Designing an antibody Fv against phosphoribosyl-AMP cyclohydrolase

A glutamate projects from a helix on bacterial phosphoribosyl-AMP cyclohydrolase, an enzyme of histidine biosynthesis, and the heavy-chain loops of our starting antibody Fv gather around it. All structures and binding outcomes here are computed predictions, and none comes from an experiment.

Target sequence: MEFVNQLKFNEQGLIPAIIQEQSTGRVLMMAWMNRESLIKTIETGKTWFWSRSRKKLWMKGETSGHVQIVKNIAFDCDADTLLIQVEQIGPACHEGYKSCFFRSLGPDGKNLTITEERMVNPKDVYGQ

Starting Fv: VH: QVQLVESGGGLVKPGGSLRLSCAASGFAFSKSILSWVRQAPGKGLEWVGRIRIKLIDYTTDYAAPVKGRFTFSRDDSKNTLYLQMSSLKTEDTALYYCTTKMIPFGQEDSQRGYWGQGTLVTVSS VL: DIQMTQSPSSLSASVGDRVTITCRASQSVFNELNWYQQKPGKAPKFLIYAASDLAGGVPSRFRGSGSGTDFTLTISSLQPEDFATYYCQQSFSSTLTFGQGTKVEIK

In silico complex, binder last:
Amino acid sequence: MEFVNQLKFNEQGLIPAIIQEQSTGRVLMMAWMNRESLIKTIETGKTWFWSRSRKKLWMKGETSGHVQIVKNIAFDCDADTLLIQVEQIGPACHEGYKSCFFRSLGPDGKNLTITEERMVNPKDVYGQ
Amino acid sequence: QVQLVESGGGLVKPGGSLRLSCAASGFAFSKSILSWVRQAPGKGLEWVGRIRIKLIDYTTDYAAPVKGRFTFSRDDSKNTLYLQMSSLKTEDTALYYCTTKMIPFGQEDSQRGYWGQGTLVTVSS
Amino acid sequence: DIQMTQSPSSLSASVGDRVTITCRASQSVFNELNWYQQKPGKAPKFLIYAASDLAGGVPSRFRGSGSGTDFTLTISSLQPEDFATYYCQQSFSSTLTFGQGTKVEIK
Repeated sequence: MEFVNQLKFNEQGLIPAIIQEQSTGRVLMMAWMNRESLIKTIETGKTWFWSRSRKKLWMKGETSGHVQIVKNIAFDCDADTLLIQVEQIGPACHEGYKSCFFRSLGPDGKNLTITEERMVNPKDVYGQ
Repeated sequence: QVQLVESGGGLVKPGGSLRLSCAASGFAFSKSILSWVRQAPGKGLEWVGRIRIKLIDYTTDYAAPVKGRFTFSRDDSKNTLYLQMSSLKTEDTALYYCTTKMIPFGQEDSQRGYWGQGTLVTVSS
Repeated sequence: DIQMTQSPSSLSASVGDRVTITCRASQSVFNELNWYQQKPGKAPKFLIYAASDLAGGVPSRFRGSGSGTDFTLTISSLQPEDFATYYCQQSFSSTLTFGQGTKVEIK
């Protein structure tokens, strides 16, 4: 059976995609795809997403050059979530961190800590 | 060594039909998006359409001037792309190129695309 | 369909000159813009993909730039073998379209 036809998109035609750096196993971000953005991801070898708020396709890194080069595409047992392993060029997070998951709740459940070093200053990439 | 060889071109009257073939070797045909591009004598390049890979259900897209008259198919076991043309018009006269674009997913660095040398279709009364 | 407009239609330049060709899309194509080179009597060759990435074997004097709607192909020092017609092509849409071509003549 064809890969794309096995996937379970939600009522809005969307499927969540977890993006993982292949070399380290680090989860970088999560975003939404529709069928068109997934096909573009497959065909271009770079991640494309669907912006729910803007109702538009977008390519990760289109402004910054911080693109995600696709190495593998998998889905979960229910076929309703994608896991995409990538080579990440630069930081995945627009805040300049490798991962968008740079804040953690501490073990006491009270304090948030920043758990990664900032790789780039956002103003140097996106302007002031 | 990559080869793309188009065949099946020739002279045909308006309203007629032709079937073009593109025989391929030397690359991962089944992982490649396949396209036809045409060039009328003395004119620029015009995209005719494409057929995707099995992973994406062999979906096709066609340029407006040929939609409904041209049909793409592919046989991955024979490494061959086909173009069935019907209801041919004089404006379909062109050199027809077979072109490829390998899907970069799982590939090392470079995007690869190949072109054949073309097969001439002449539609004239 | 997304319309692609190249400028100029043709140009003449001397060996060693810097040559610039522009391509404008009727709507954003992001970085999904390719350039092709076609010498007389020959099939086209893939020159640049993703707006700025050189295809294998393409000399470094070729440079692509731009995103969105405005794109540029630059040849930093024109060589005799660069006499050709150059085409841009958007690959963003489900229906791909070429620009009309730019003929580069040496002299």

Numbering runs sequentially along each chain, and residues without a chain label are the target's. The glutamate is E43, which forms a salt bridge with heavy-chain R52. Nearby, heavy-chain L55 rests against F3 and I42, and heavy-chain F105 lies over V70, N72 and I73. The light chain covers the patch around W48.

The first candidate combines light-chain F30→V and N31→D. The phenylalanine lies against W48 and E62, and the asparagine against M59. The result is a far better predicted binder, and both mutations are carried forward. The valine touches W48 and M59, while the aspartate keeps M59 and adds a salt bridge with K46. That charge pair is a plausible source of the gain, although its share cannot be separated from the valine's.

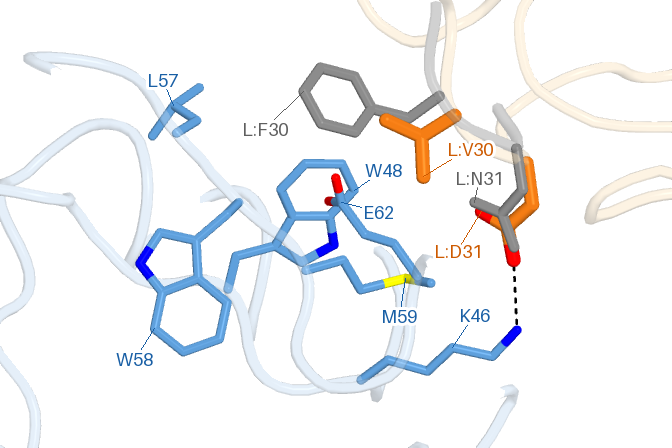
Light-chain F30→V and N31→D near K46, W48, M59 and E62, with old side chains gray, new ones orange and target residues blue. Each close-up shows one of several predicted models, with close polar atoms joined by dashes; only those that persist from model to model count as bonds in the text.

Light-chain F92→Q replaces a ring that leans on K40 and W48, at a position that also makes a backbone hydrogen bond to K40. The modelled interface deteriorates, so the phenylalanine stays. Glutamine preserves the hydrogen bond and the W48 contact but loses the packing against K40. A polar amide is probably a poorer partner for a tryptophan ring and the aliphatic stem of a lysine.

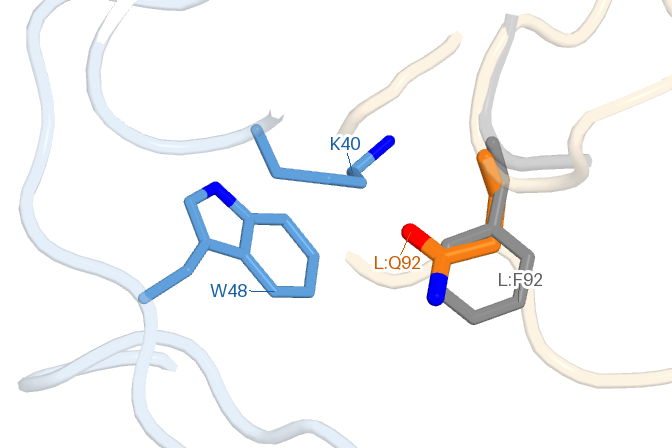
Light-chain F92→Q beside K40 and W48.

Next come heavy-chain D57→E and K101→G. The aspartate only grazes E2, N5 and R35, and the lysine just reaches E43. The pair is predicted to be very damaging and is dropped. The Fv can no longer be placed reliably on the target, which such marginal contacts do not explain. The longer acid may fit badly, or glycine may loosen CDR-H3.

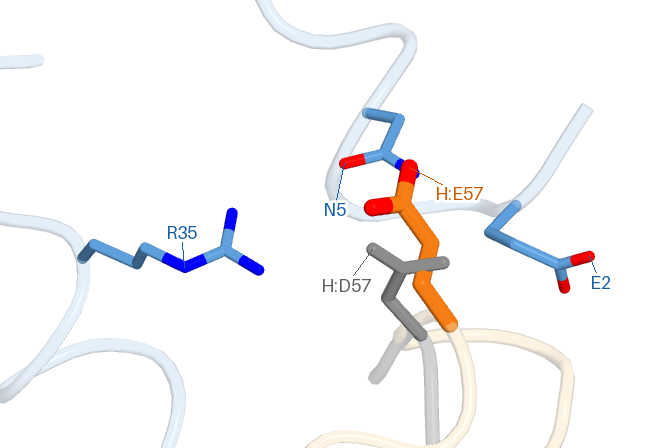
Heavy-chain D57→E, laid onto the earlier design's pose, with E2, N5 and R35.

Heavy-chain P104→R changes a CDR-H3 proline that sits against E43, T44 and G45. This is predicted to be advantageous, and it joins the best design so far. The arginine still touches E43 and T44, and its backbone hydrogen-bonds to that of E43. Its neighbour, heavy-chain F105, gains both packing and a main-chain hydrogen bond with I42, while heavy-chain I56 loses contact with E43. No new salt bridge appears, so the benefit may lie in how the loop settles against the end of the helix with arginine in place.

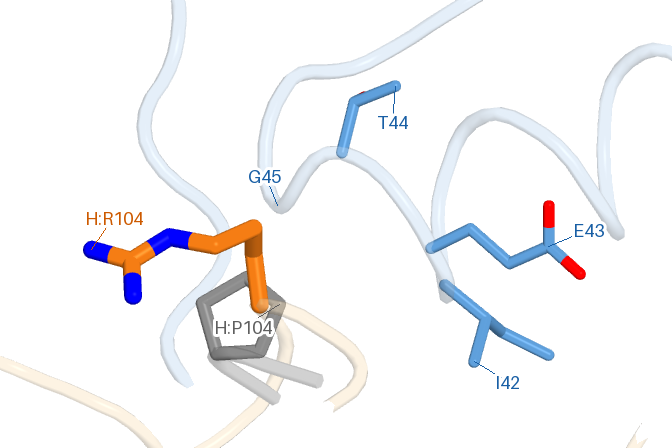
Heavy-chain P104→R alongside I42, E43, T44 and G45.

In CDR-H1, heavy-chain I33→T alters a side chain that presses against E43. This candidate is a far poorer predicted binder, and isoleucine is retained. No dependable binding geometry emerges. Threonine is smaller and more polar, and it perhaps fails to supply the packing that holds the glutamate in position.

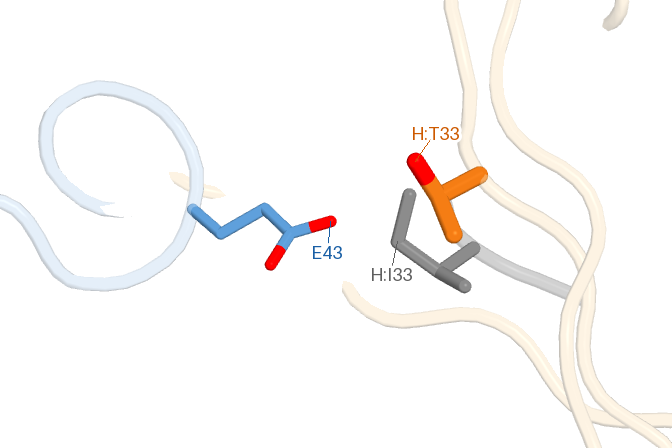
Heavy-chain I33→T next to E43.

Heavy-chain R52→G and I103→L are tried together. The arginine lies against I39 and pairs with E43, which the isoleucine also touches. The modelled interface deteriorates sharply, and neither is kept. Glycine makes no lasting contact, whereas leucine reaches I42 and E43, and heavy-chain R50 takes up a salt bridge with E43. Losing the original arginine seems the likelier cause, and the substitute charge pair does not rescue the combination.

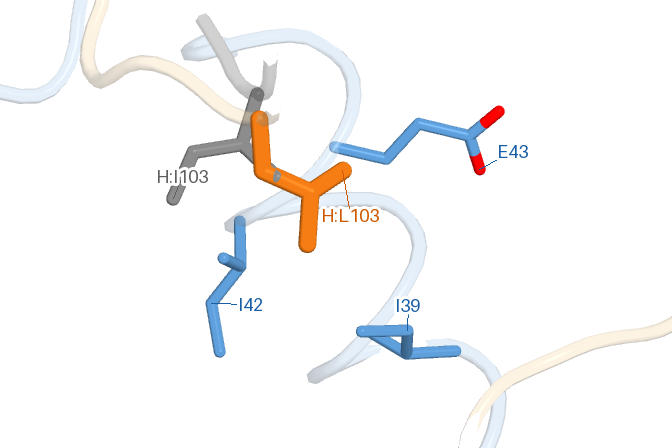
Heavy-chain I103→L with I39, I42 and E43.

Another candidate pairs heavy-chain L55→F with light-chain F92→P. The leucine nestles against F3 and I42, and the phenylalanine touches W48 and has its backbone bond to K40. These mutations are expected to hurt badly and are set aside. There is no trustworthy model of the complex. A ring could crowd the leucine's niche, and proline could distort CDR-L3 while giving up aromatic packing.

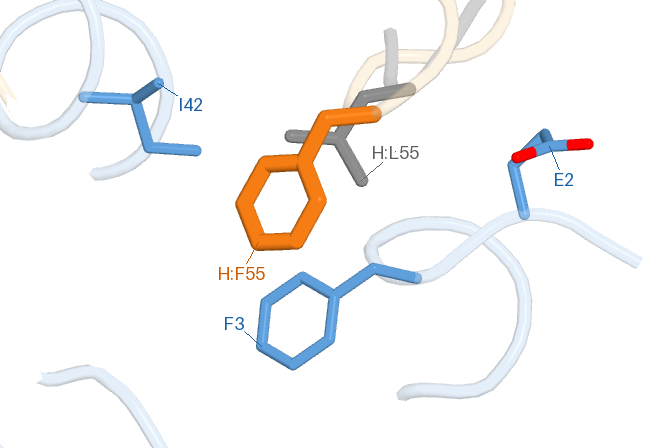
Heavy-chain L55→F near E2, F3 and I42.

Light-chain S91→L enlarges a residue that only brushes K40. Predicted binding is essentially unchanged, so the serine stays. Leucine likewise just skims K40, suggesting that its extra hydrophobic surface finds little of the target to cover.

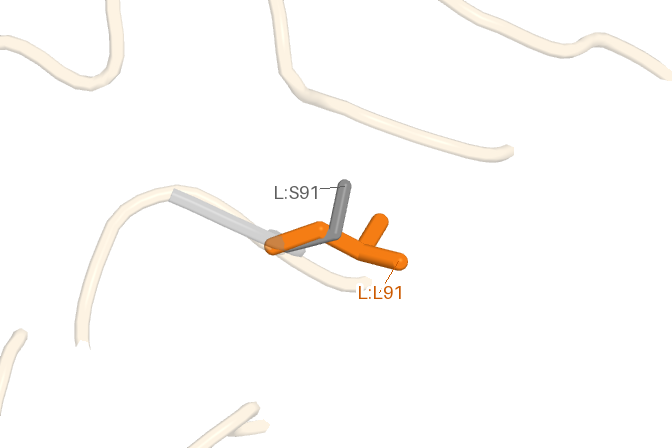
Light-chain S91→L, with no target residue near enough to draw.

Heavy-chain I33→T now appears with light-chain D31→N. The isoleucine contacts E43, and the aspartate pairs with K46 and touches M59. The combination is predicted to be severely damaging and is discarded. The Fv finds no convincing placement. Because the threonine did similar harm alone, this says little about the cost of neutralizing the aspartate.

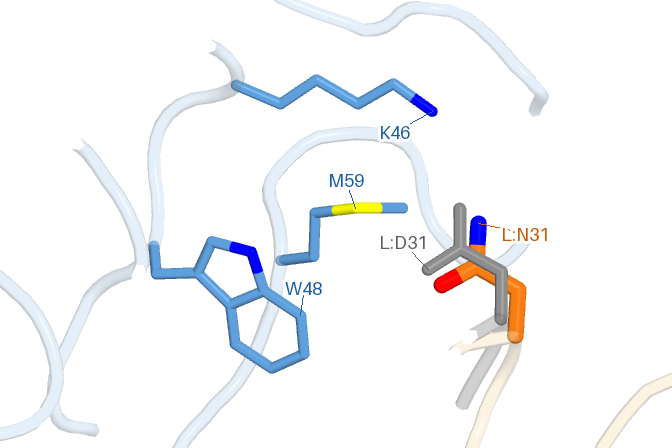
Light-chain D31→N, laid onto the earlier design's pose, with K46, W48 and M59.

Heavy-chain R52→K and L55→A both fall in CDR-H2, where the arginine engages I39 and E43 and the leucine meets F3 and I42. This makes a much poorer predicted binder, and both originals remain. How it would sit on the target is uncertain. Lysine keeps the charge but may lack the reach and hydrogen-bonding geometry of arginine, while alanine removes most of a hydrophobic side chain. Either could be responsible.

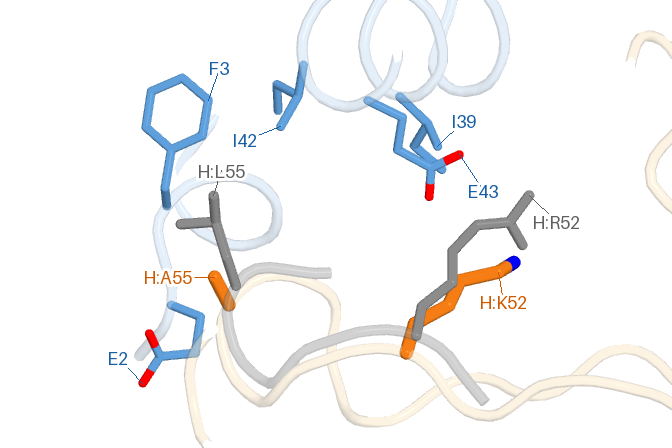
Heavy-chain R52→K and L55→A, laid onto the earlier design's pose, with F3, I39, I42 and E43.

With heavy-chain D57→N and I103→M, the contacts at stake are a hydrogen bond to N5, which the aspartate makes in the best design so far, and the isoleucine's packing against E43. Together they are expected to hurt greatly, and neither is adopted. No clear bound arrangement results. Asparagine can still form hydrogen bonds, so the lost charge might matter, but so might the flexibility of methionine.

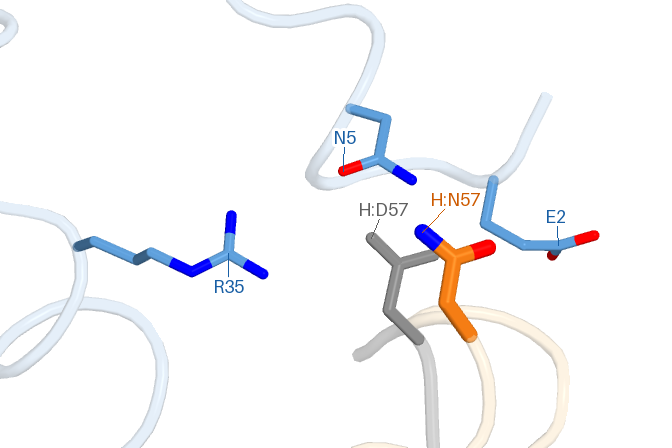
Heavy-chain D57→N, laid onto the earlier design's pose, with E2, N5 and R35.

Heavy-chain R112→K exchanges a CDR-H3 residue that has no persistent contact with the target. It is predicted to be tolerated, with no real gain, and is not carried forward. The lysine also stays clear of the target. A salt bridge appears between heavy-chain E108 and K71, but it seems to add little.

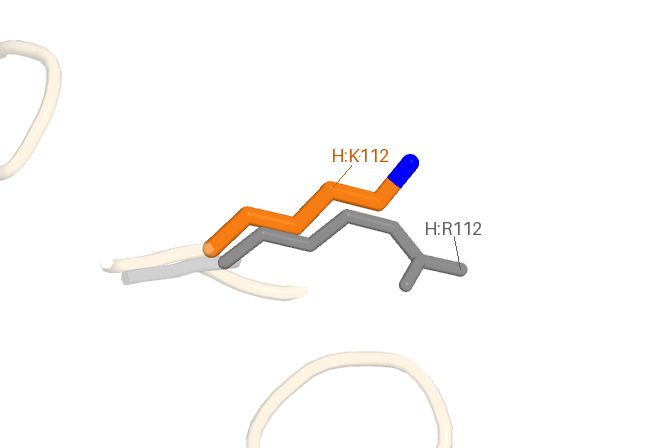
Heavy-chain R112→K, with no target residue within drawing range.

Heavy-chain I103→T is combined with light-chain F92→M, changing residues that lie against E43 and W48, respectively. The modelled interface holds about level, and the best design so far stands. Threonine touches I42, while methionine keeps the K40 backbone bond and contacts W48 and L57. Elsewhere, heavy-chain I56 regains E43, heavy-chain E108 pairs with K71, and light-chain S91 gains a backbone hydrogen bond to K40. Methionine plausibly preserves the nonpolar character that glutamine lacked, though the two mutations could also be offsetting each other.

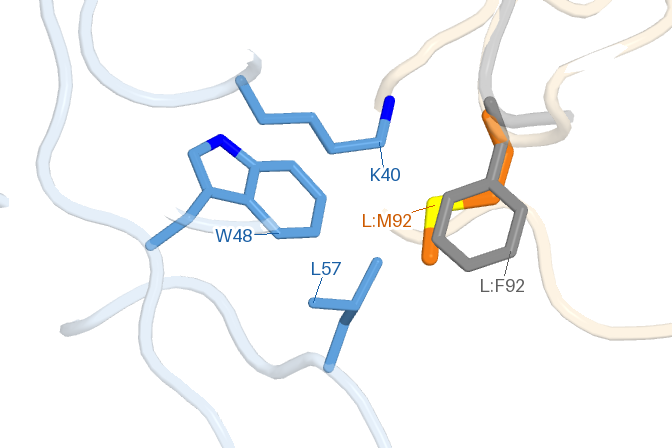
Light-chain F92→M beside K40, W48 and L57.

Heavy-chain S110→D puts a negative charge at a CDR-H3 position that does not consistently meet the target. The candidate is neither a better nor a poorer predicted binder, and serine is kept. The aspartate finds no regular partner on the target either, which probably explains the indifference.

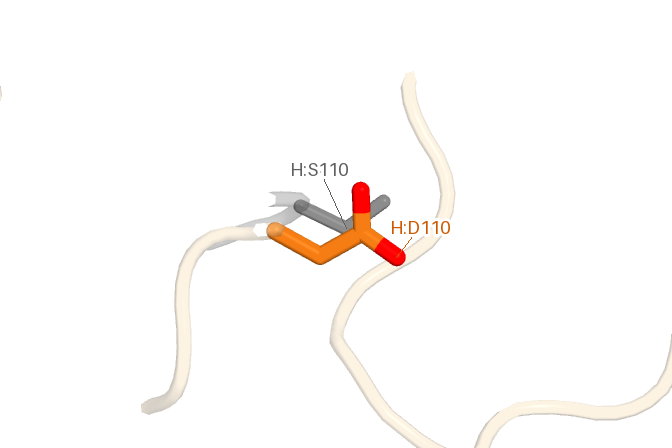
Heavy-chain S110→D, with no target residue close enough to show.

Heavy-chain D57→H, on its own, replaces the hydrogen-bond partner of N5. The modelled interface deteriorates greatly, so the aspartate remains. Histidine has no stable contact, the Fv shifts on the target, and heavy-chain K54 loses E2. Here the cost belongs to this position alone. A short acidic side chain may help seat CDR-H2, which would also fit the earlier pairs containing glutamate and asparagine.

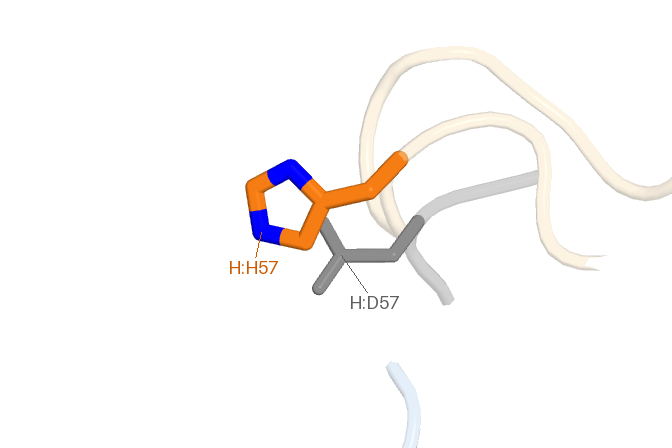
Heavy-chain D57→H, with the old binder laid onto the new pose and no target residue near enough to draw.

Heavy-chain D57→Q comes with light-chain F92→K, altering the partner of N5 and the residue that meets K40 and W48. The outcome is a far poorer predicted binder, and both are rejected. Neither new residue holds on to the target, the Fv moves, and heavy-chain I103 parts from E43. Both mutations may contribute, since one removes the short acid and the other puts a positive charge near K40.

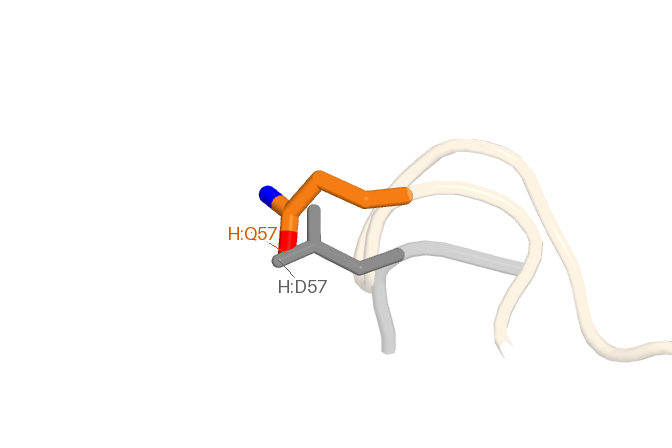
Heavy-chain D57→Q, with the old binder laid onto the new pose and no target residue in drawing range.

Heavy-chain R104→Q is tried with light-chain S91→G. The arginine touches E43 and T44 and shares a main-chain hydrogen bond with E43, while the serine has only a glancing contact with K40. The pair is predicted to be highly damaging and is not kept. The Fv changes position, leaving neither new residue in sustained contact. Glutamine could in principle make the same backbone bond, so perhaps the arginine side chain itself matters, or glycine makes CDR-L3 too mobile.

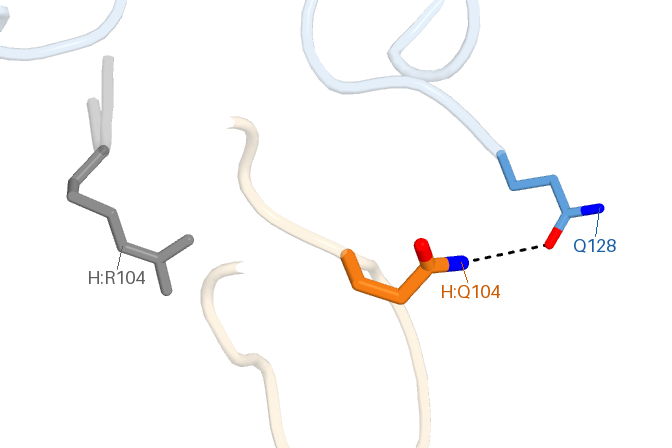
Heavy-chain R104→Q, with the old binder laid onto the new pose and Q128 shown.

The best design overall carries light-chain F30→V and N31→D with heavy-chain P104→R. It is a far better predicted binder than the starting Fv, and its interface is modelled with confidence.

Final Fv: VH: QVQLVESGGGLVKPGGSLRLSCAASGFAFSKSILSWVRQAPGKGLEWVGRIRIKLIDYTTDYAAPVKGRFTFSRDDSKNTLYLQMSSLKTEDTALYYCTTKMIRFGQEDSQRGYWGQGTLVTVSS VL: DIQMTQSPSSLSASVGDRVTITCRASQSVVDELNWYQQKPGKAPKFLIYAASDLAGGVPSRFRGSGSGTDFTLTISSLQPEDFATYYCQQSFSSTLTFGQGTKVEIK

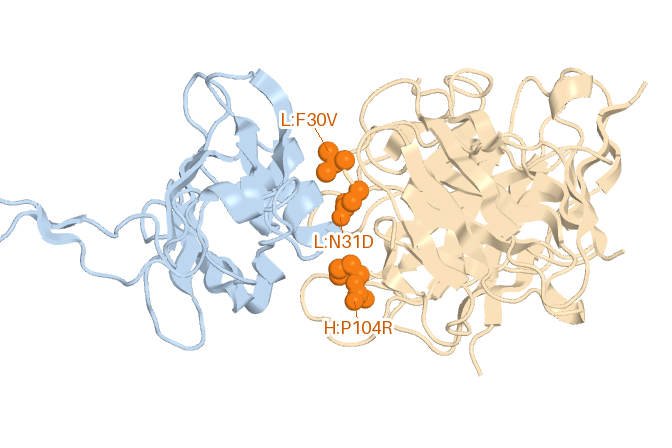
The whole final complex, with the target pale blue, the binder pale orange and side chains that differ from the start as orange spheres.

The predictions favor a binder that surrounds E43, with heavy-chain R52 supplying the salt bridge and heavy-chain I33 the nonpolar packing. Heavy-chain R104 and F105 add main-chain hydrogen bonds to E43 and I42, and the phenylalanine also covers the strand from V70 to I73. In CDR-H2, the favored arrangement has heavy-chain L55 against F3 and I42 and the short acid of heavy-chain D57 beside N5. Around W48, it has the compact, nonpolar light-chain V30, the acidic light-chain D31 facing K46, and a large hydrophobic residue at light-chain position 92, either phenylalanine or possibly methionine.

The clearest things to avoid are threonine at heavy-chain 33, histidine at heavy-chain 57 and glutamine at light-chain 92, each predicted to hurt on its own. Replacing heavy-chain R52, L55 or R104 also looks risky, though that warning rests mostly on paired mutations. The changes tried singly at the fringe, at heavy-chain 110 and 112 and light-chain 91, leave predicted binding about where it was.